# Changing a minibinder against a STAS/SEC14 domain-containing protein

The target is a STAS/SEC14 domain-containing protein from Hymenobacter.

Target sequence: MTLSLDCDNNWLYAEWQEVQTPQTVEAGCQLILRYIQQEKCCKLLNDNTCVLGAWSVVNQWVNNRFFDNLAMAGVRKLAWVHSANCFSRYTTDCILQQVNSLVTASFNDLPGAFLWLQQSQMASYMRAS

Starting binder sequence: MARRLRLGPNFYAELLDDGTVAFYNDADGRLHIFFRVIDFSPRRPVRAFRRLYRARRRAARRR

Modelled complex:
């Protein structure tokens, strides 16, 4: 996993690569949480485009209570970019629909996720007004 | 100094004192977009930056 801070947008970007295991997901999630708290980011861009295999990373996020931990750390919005695996895509969408602790959305490409995270402040503002 | 590397048109990378790599997109020789890559694996930060930068530019074109 590669972890990046987008300083202009003030969000954390996590890119996952290749085959993941419960252990690698847990280690990466702990690192994400540490940097969210350290940099005080309220947005996370989670990119699974380069993840291989049918195993759904999102299942480990649920098992580790990571969505709740992100919300408690101050993350309000999460953009999830899907892997190419169709089972992973369906599983992820099912799980994200059940997440209530923060605003989530899924995307098939990284530019769409970027746009939503940038413009979601405008969309949230419009809904709140 | 030699700490800042040119990666392409308007692209620079700099190794920071904390071991992270900062990337600059500066079309006019000034900082415009700033990424800091925090890599905890033996991954190649330049590839990660190019992926992020391309996606950012495409998102900006969509407006």
């Amino acid at each position: 996993m590669t972890l990046s801070l987008d300083c202009d947008n003030n969000w954390l970007y996590a890119e996952w690569q290749e085959v993941q295991t419960p252990q690698t997901v847990e280690a990466g999630c702990q690192l994400i949480l540490r940097y969210i708290q350290q940099e005080k980011c309220c947005k996370l861009l989670n990119d699974n485009t380069c993840v291989l295999g049918a195993w759904s990373v999102v299942n480990q996020w649920v098992n580790n209570r990571f969505f709740d931990n992100l919300a408690m750390a101050g993350v309000r919005k999460l953009a999830w970019v899907h892997s190419a695996n169709c089972f992973s895509r369906y599983t992820t969408d099912c799980i994200l629909q059940q997440v209530n602790s923060l605003v989530t959305a899924s995307f098939n490409d990284l530019p769409g996720a970027f746009l939503w995270l940038q413009q979601s402040q405008m969309a949230s503002y419009m809904r709140a007004s | 100094m030699a700490r800042r590397l040119r990666l392409g048109p308007n692209f620079y990378a700099e190794l920071l004192d904390d071991g992270t790599v900062a990337f600059y997109n500066d079309a006019d020789g000034r900082l415009h977009i700033f990424f800091r890559v925090i890599d905890f694996s033996p991954r190649r930060p330049v590839r990660a930056f190019r992926r992020l930068y391309r996606a950012r530019r495409r998102a900006a074109r969509r407006r």

All structures and binding effects described here are computed predictions, not measurements.

## Round 1: p.Ala48Leu + p.Ala55Phe

Both alanines sit in the binder's helix. Ala48 grazes target Thr2 and Glu15, while Ala55 rests against target Leu110 and Pro111. Is this variant predicted to bind more strongly?

No, it appears to bind more weakly, and no reliable complex emerges. The larger side chains may not fit beneath the helix. The starting design remains the template, the running best on which each round builds.

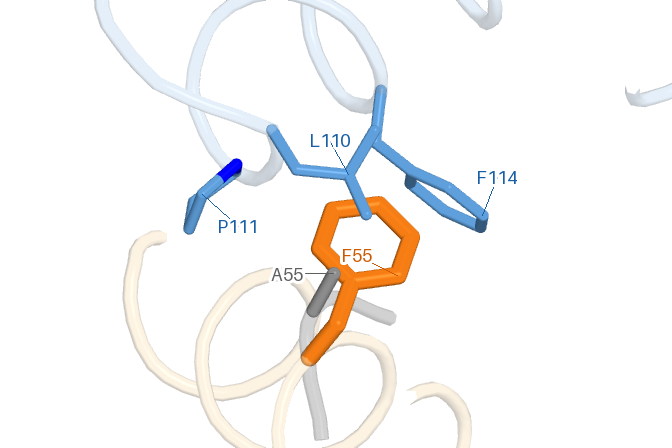
The p.Ala55Phe change, with the old side chain gray, the new one orange, and target Leu110, Pro111 and Phe114 blue. The close-ups each come from a single predicted structure, whose polar contacts are dashed; some don't hold up in repeat predictions, and the text doesn't count them.

## Round 2: p.Ser41Gly + p.Arg56Glu

Binder loop residue Ser41 brushes target Met1. On the helix, Arg56 lies against target Phe114 and forms a salt bridge with target Asp8. True or false: these changes cost predicted binding.

True, a great deal is lost, and the binder's placement becomes uncertain. Glutamate may repel target Asp8, though glycine could also loosen the loop.

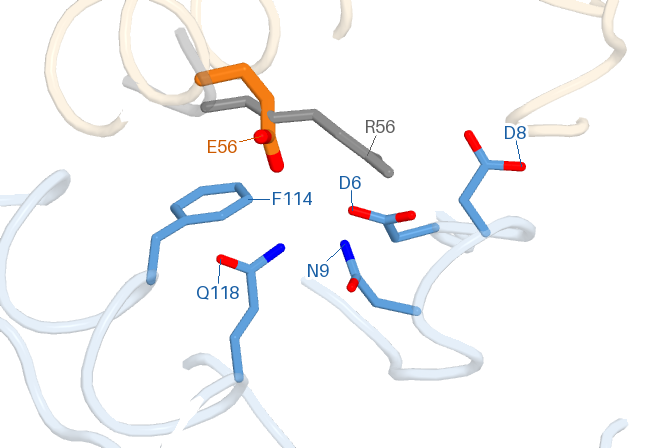
The p.Arg56Glu change, overlaid on the template's pose near target Asp8 and Phe114.

## Round 3: p.Ala48Arg + p.Arg62Gln

Binder Ala48 only skims the target, whereas Arg62, at the helix's end, pairs with target Asp109 and touches target Pro111. Is it true that replacing them would impair recognition?

True, predicted recognition suffers. There is no dependable structure to inspect, but glutamine cannot keep the salt bridge, and arginine may crowd position 48.

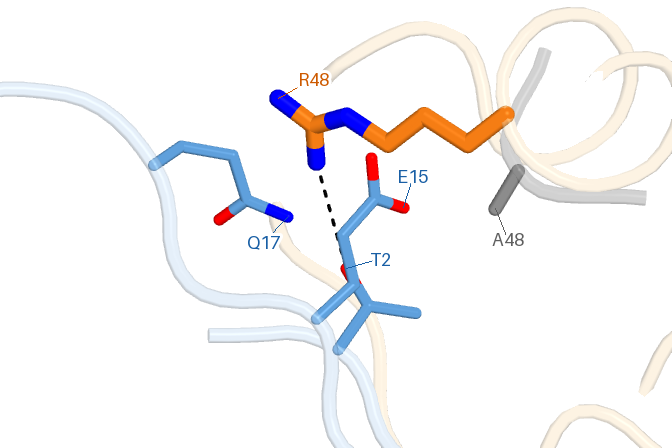
The p.Ala48Arg change beside target Thr2, Glu15 and Gln17.

## Round 4: p.Arg51Ser + p.Leu52Glu

In the binder's helix, Arg51 forms salt bridges with target Glu15 and Asp47 and a hydrogen bond with target Thr49. Its neighbor Leu52 nestles against target Tyr13 and Phe114. Do these changes leave binding intact?

No, they severely impair predicted binding, leaving no trustworthy pose. Removing a positive charge near acids and putting a negative one against aromatic rings could both contribute.

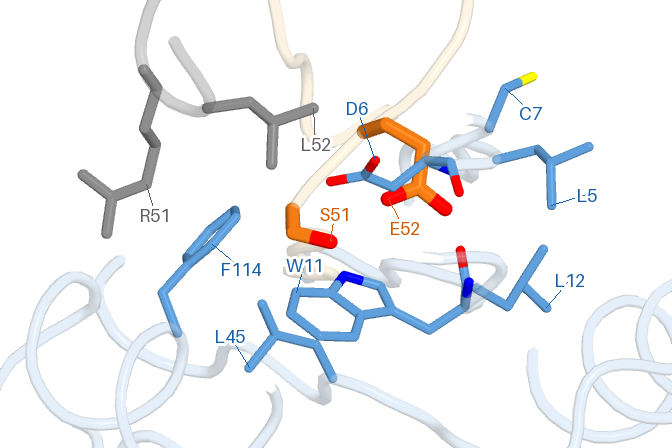
The p.Arg51Ser + p.Leu52Glu variant, overlaid on the template's pose near target Asp6, Trp11 and Phe114.

## Round 5: p.Phe34Glu + p.Ile38Val

These binder residues lie on a strand that pairs with the target's backbone, Phe34 at target Cys7 and Ile38 at target Leu3. Each also leans on its partner, and Ile38 reaches target Tyr35. Are the changes positive, negative or null for predicted affinity?

Strongly negative, most likely. The variant finds no convincing placement, perhaps because the paired strands lose hydrophobic support.

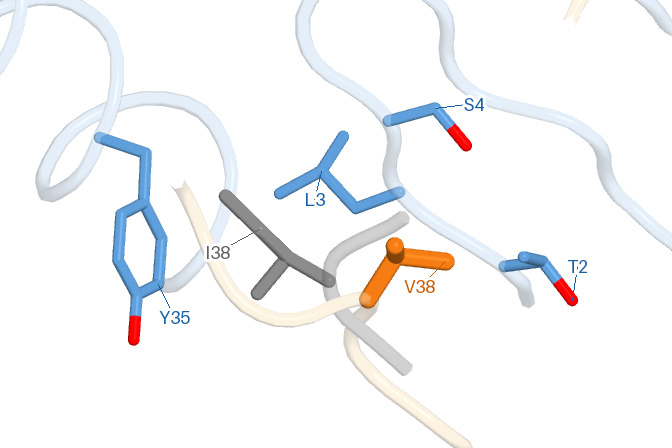
The p.Ile38Val change beside target Leu3 and Tyr35.

## Round 6: p.Leu52Arg + p.Arg56Thr

Binder Leu52 and Arg56, a helical turn apart, share target Phe114 and touch target Tyr13 and Asp8, respectively. How is predicted binding affected by replacing them?

Negatively, and the bound arrangement is unclear. Arginine may suit the aromatic patch less well than leucine, while threonine cannot form a salt bridge.

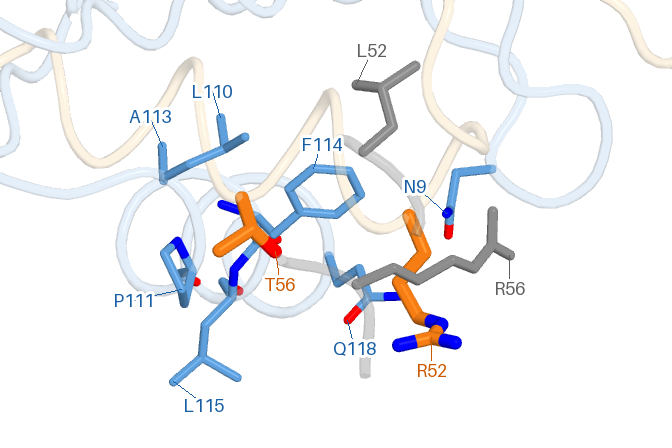
The p.Leu52Arg + p.Arg56Thr variant, overlaid on the template's pose near target Leu110, Phe114 and Leu115.

## Round 7: p.Arg36Pro + p.Ile38Ala

On the binder's strand, Arg36 and Ile38 make backbone hydrogen bonds with target Leu5 and Leu3, respectively. Is this variant predicted to bind more strongly?

No, it appears weaker, with no reliable complex. Proline lacks a backbone NH and may disrupt strand pairing, while alanine offers little to pack against target Tyr35.

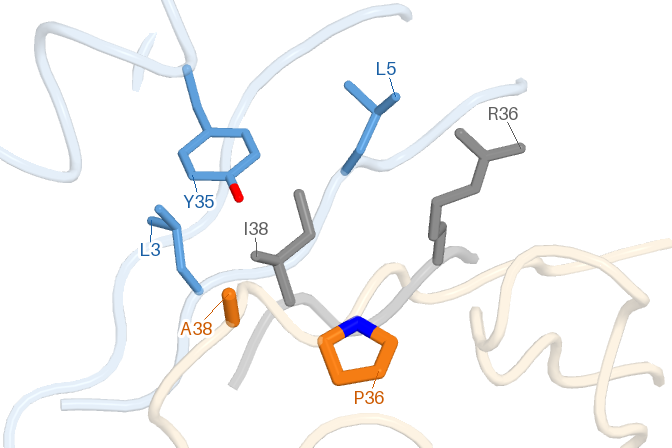
The p.Arg36Pro + p.Ile38Ala variant, overlaid on the template's pose near target Leu3, Leu5 and Tyr35.

## Round 8: p.Leu31Gln + p.Arg44Asn

Binder Leu31 and Arg44 occupy loops and make no lasting contact with the target. True or false: replacing them costs predicted binding.

False, the binder is predicted to gain, and this variant becomes the template. Neither new residue holds on to the target. Elsewhere, binder Phe35 picks up target Leu5, and binder Arg56 stops packing against target Asp8. These shifts do not clearly explain the gain.

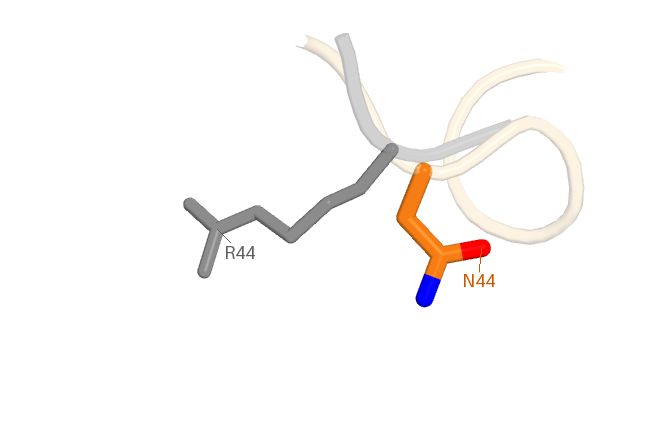
The p.Arg44Asn change, with no target residue close enough to draw.

## Round 9: p.Arg36Asp + p.Ile38Lys

Besides pairing through their backbones, binder Arg36 now touches target Cys7 and forms a salt bridge with target Glu39, and binder Ile38 meets target Tyr35. Is it true that these changes would impair recognition?

True, predicted recognition falls sharply, and no clear pose remains. Aspartate may repel target Glu39, and lysine is probably a poor substitute for isoleucine's compact hydrophobic bulk.

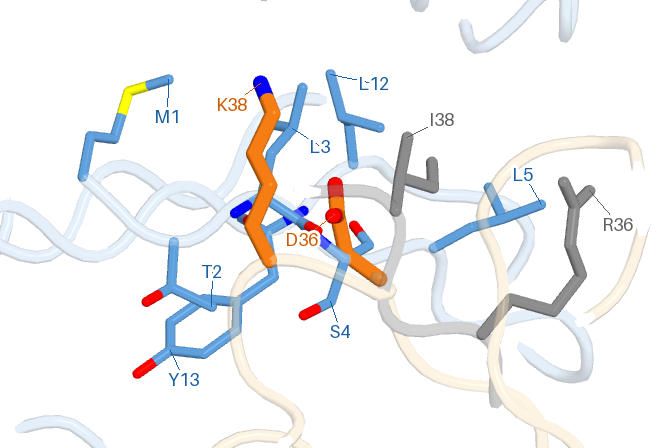
The p.Arg36Asp + p.Ile38Lys variant, overlaid on the template's pose near target Leu3, Ser4 and Leu5.

## Round 10: p.Arg56Glu + p.Ala59Lys

Along the binder's helix, Arg56 touches target Phe114, and Ala59 tucks against target Pro111, Phe114 and Leu115. Do the changes leave binding intact?

No, predicted binding drops steeply, and the complex is uncertain. Glutamate may again repel target Asp8, while lysine brings bulk and charge to a hydrophobic patch.

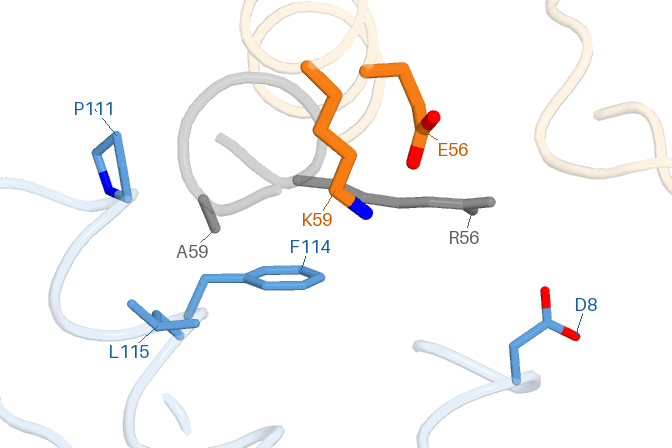
The p.Arg56Glu + p.Ala59Lys variant, overlaid on the template's pose near target Asp8, Pro111, Phe114 and Leu115.

## Round 11: p.Leu52Phe + p.Ala59Glu

In the template's helix, Leu52 contacts target Asp6, Tyr13 and Phe114, while Ala59 sits on the patch around target Leu115. Would you rate this pair positive, negative or null for predicted affinity?

Negative, most likely. Binder Phe52 loses target Tyr13, and binder Phe35 loses target Asp6, despite some new packing elsewhere. Binder Glu59 keeps alanine's contacts, but its charge probably suits those nonpolar neighbors poorly.

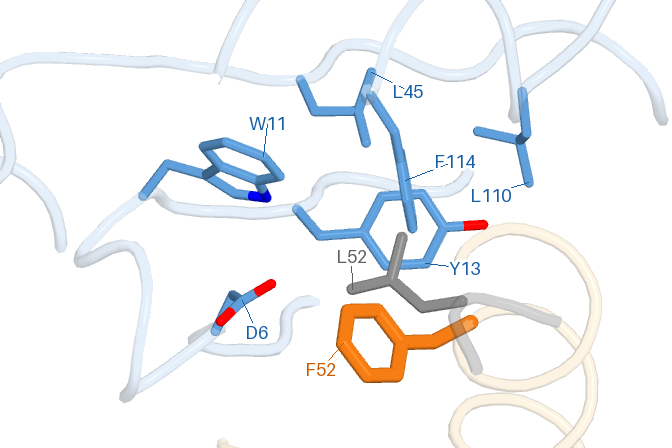
The p.Leu52Phe change among target Asp6, Tyr13 and Phe114.

## Round 12: p.Val37Leu + p.Arg62Ala

Val37, on the binder's strand, lightly brushes target Thr2, Leu3 and Ser4. Binder Arg62 engages target Asp109 and Pro111. How does predicted binding respond?

Negatively. Binder Leu37 stays as peripheral as valine, Ala62 makes no lasting contact, and some packing elsewhere disappears. The missing salt bridge is a plausible cause, though leucine may contribute.

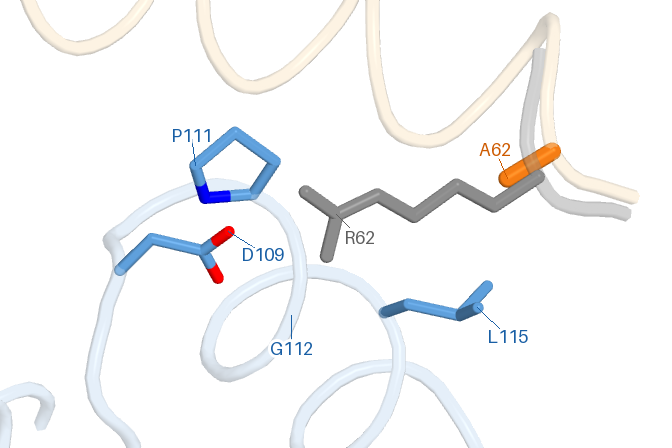
The p.Arg62Ala change near target Asp109 and Pro111.

## Round 13: p.Phe35Trp + p.Arg51Asn

Binder strand residue Phe35 lies across target Ser4, Leu5 and Asp6. Binder Arg51 hydrogen-bonds to target Tyr13 and pairs with target Glu15 and Asp47. Is this variant predicted to bind more strongly?

No, it appears to bind more weakly. Binder Trp35 adds contact with target Tyr13, but Asn51 manages only a hydrogen bond to target Glu15, which also loses its salt bridge with binder Arg47. Lost charge pairing probably outweighs any extra packing.

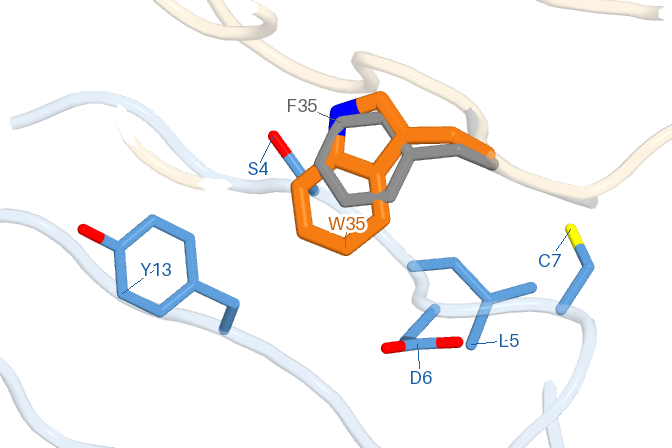
The p.Phe35Trp change beside target Ser4, Leu5, Asp6 and Tyr13.

## Round 14: p.Val37Leu + p.Arg62Leu

Binder Val37 skims the target's strand, and binder Arg62 reaches target Asp109 and Pro111. True or false: leucine at both positions costs predicted binding.

True, some is lost. Binder Leu62 finds target Leu115, Leu37 remains marginal, and binder Phe35 and Leu52 shed contacts. Hydrophobic packing may not replace the salt bridge, although p.Val37Leu, shared with round 12, could also be responsible.

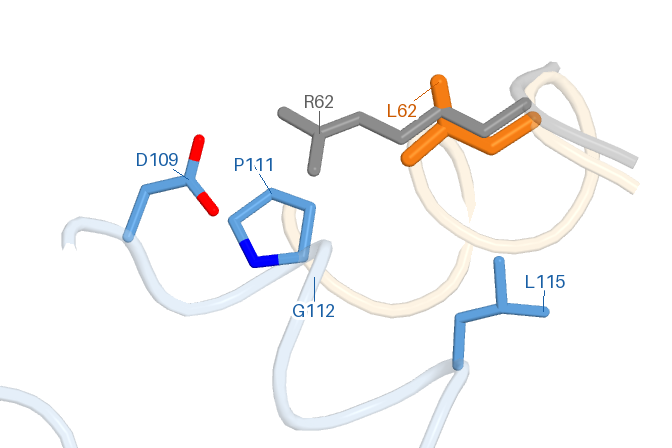
The p.Arg62Leu change near target Asp109, Pro111 and Leu115.

## Round 15: p.Val37Asn + p.Arg47Asn

Binder Val37 makes only glancing contacts, while Arg47, on the binder's helix, forms a salt bridge with target Glu15. Is it true that asparagines here would impair recognition?

True, predicted recognition declines. Binder Asn37 gains a hydrogen bond to target Ser4, but Asn47 lets go of the target, and binder Arg43 loses its salt bridge with target Glu18. Again, the charge pairs seem to matter more.

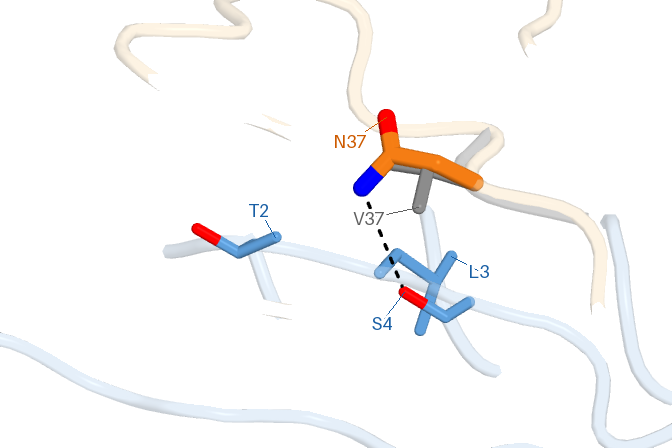
The p.Val37Asn change beside target Thr2, Leu3 and Ser4.

## Round 16: p.Ala48Ser + p.Ala59Leu

In the template's helix, Ala48 grazes target Thr2, Ser4 and Tyr13, and Ala59 meets target Pro111, Phe114 and Leu115. Do these changes leave binding intact?

No, they impair predicted binding. Binder Ser48 hydrogen-bonds to target Glu15 and Leu59 keeps alanine's partners, but binder Arg62 loses target Asp109 and Pro111. Leucine's bulk may push the helix's end away.

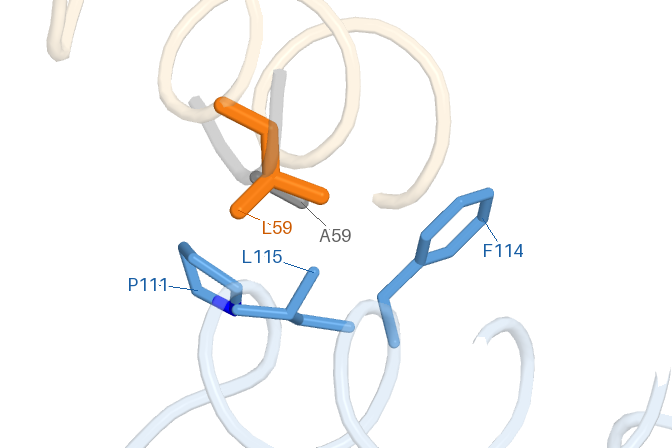
The p.Ala59Leu change against target Pro111, Phe114 and Leu115.

## Round 17: p.Arg30Lys + p.Asp39Glu

Binder loop residue Arg30 has no stable target partner. On the binder's strand, Asp39 makes a backbone hydrogen bond with target Leu3 and touches target Leu31. Is this pair positive, negative or null for predicted affinity?

Strongly positive, most likely, and both changes enter the template. Binder Glu39 keeps the backbone bond and packs against target Leu3 instead of target Leu31, while Lys30 remains unengaged. The longer acidic side chain may fit the paired strands better, though neither change is tested alone.

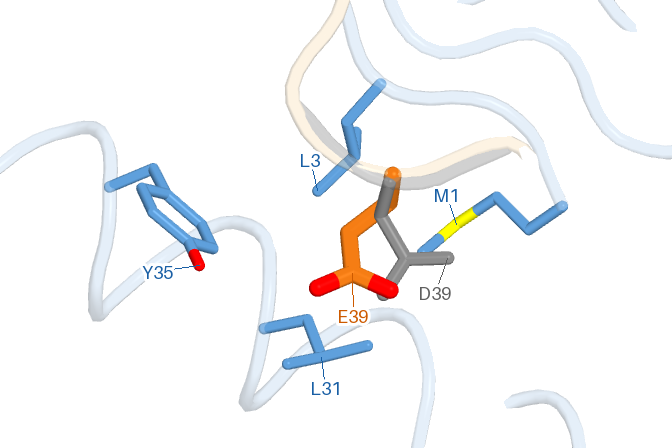
The p.Asp39Glu change among target Leu3, Leu31 and Tyr35.

## Round 18: p.Glu39Asp + p.Ala59Val

Binder Glu39 bonds to and rests against target Leu3, while binder Ala59 faces target Pro111, Phe114 and Leu115. How is predicted binding affected?

Very negatively. Binder Asp39 returns to target Leu31. Val59 keeps alanine's contacts, but binder Arg62 loses its salt bridge, as it does with leucine at 59. This fits a preference for glutamate at 39 and alanine at 59, without separating the effects.

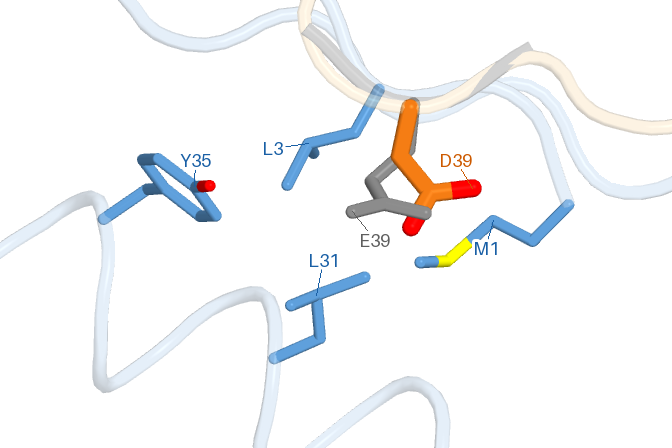
The p.Glu39Asp change among target Leu3, Leu31 and Tyr35.

## Round 19: p.Phe34Tyr + p.Arg58Ile

Phe34, on the binder's strand, pairs with the backbone of target Cys7, and Arg58, on its helix, leans on target Pro111. Is this variant predicted to bind more strongly?

Yes, it appears to, and it becomes the template. Both new residues preserve those contacts. Binder Ile33 now touches target Cys7, binder Arg43 hydrogen-bonds to target Gln17, and binder Arg56 forms a salt bridge with target Asp8, although binder Phe35 and Leu52 lose some packing. Isoleucine may suit the nonpolar proline ring, but tyrosine could share the credit.

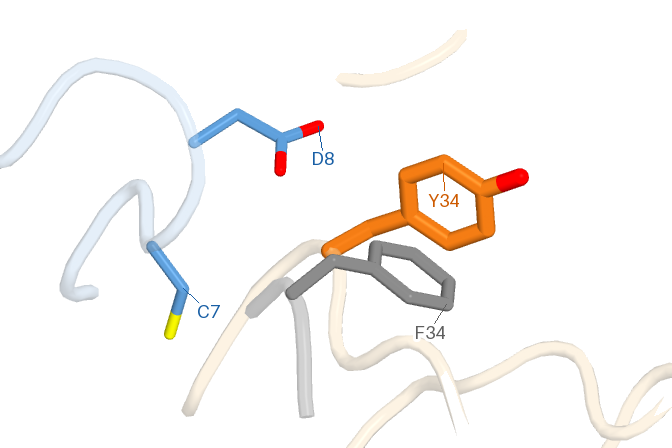
The p.Phe34Tyr change beside target Cys7 and Asp8.

## The resulting design

The best design overall is the round 19 variant, which carries p.Arg30Lys + p.Leu31Gln + p.Phe34Tyr + p.Asp39Glu + p.Arg44Asn + p.Arg58Ile. It is predicted to bind far better than the starting design, with a confidently modelled interface.

Final binder sequence: MARRLRLGPNFYAELLDDGTVAFYNDADGKQHIYFRVIEFSPRNPVRAFRRLYRARRIAARRR

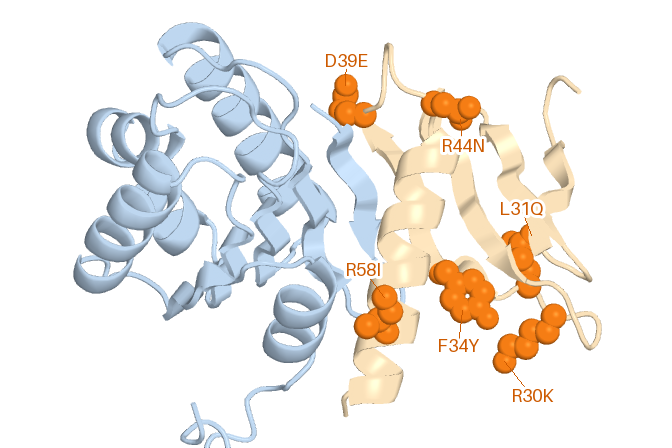
The final complex, with the target pale blue, the binder pale orange, and side chains that differ from the start as orange spheres.

## What this target wants from a binder

The predictions favor a strand paired with the target's own, backed by a helix that covers a hydrophobic patch and reaches the surrounding acids. Because changes come in pairs, preferences at single positions are inferences.

On the strand, binder positions 34, 36, 38 and 39 hydrogen-bond to the backbone of target Cys7, Leu5 and Leu3. The favored side chains are aromatic at 34 and 35, arginine at 36 facing target Glu39, and isoleucine at 38 and glutamate at 39 against target Leu3 and Tyr35.

On the helix, the predictions favor leucine at 52 against target Tyr13, and small alanines at 48, 55 and 59. The latter two sit close to the patch formed by target Leu110, Pro111, Phe114 and Leu115, where isoleucine at 58 also fits. Binder arginines supply the charge pairing: 43 with target Glu18, 47 with target Glu15, 51 with target Glu15 and Asp47, 56 with target Asp8, and 62 with target Asp109.

The predictions argue against removing those arginines, enlarging the helix's interface alanines, putting proline in the strand, or shrinking or charging binder Ile38. Above all, they disfavor acidic residues at binder positions 34, 36, 52 and 56, each of which accompanies a large loss of predicted binding.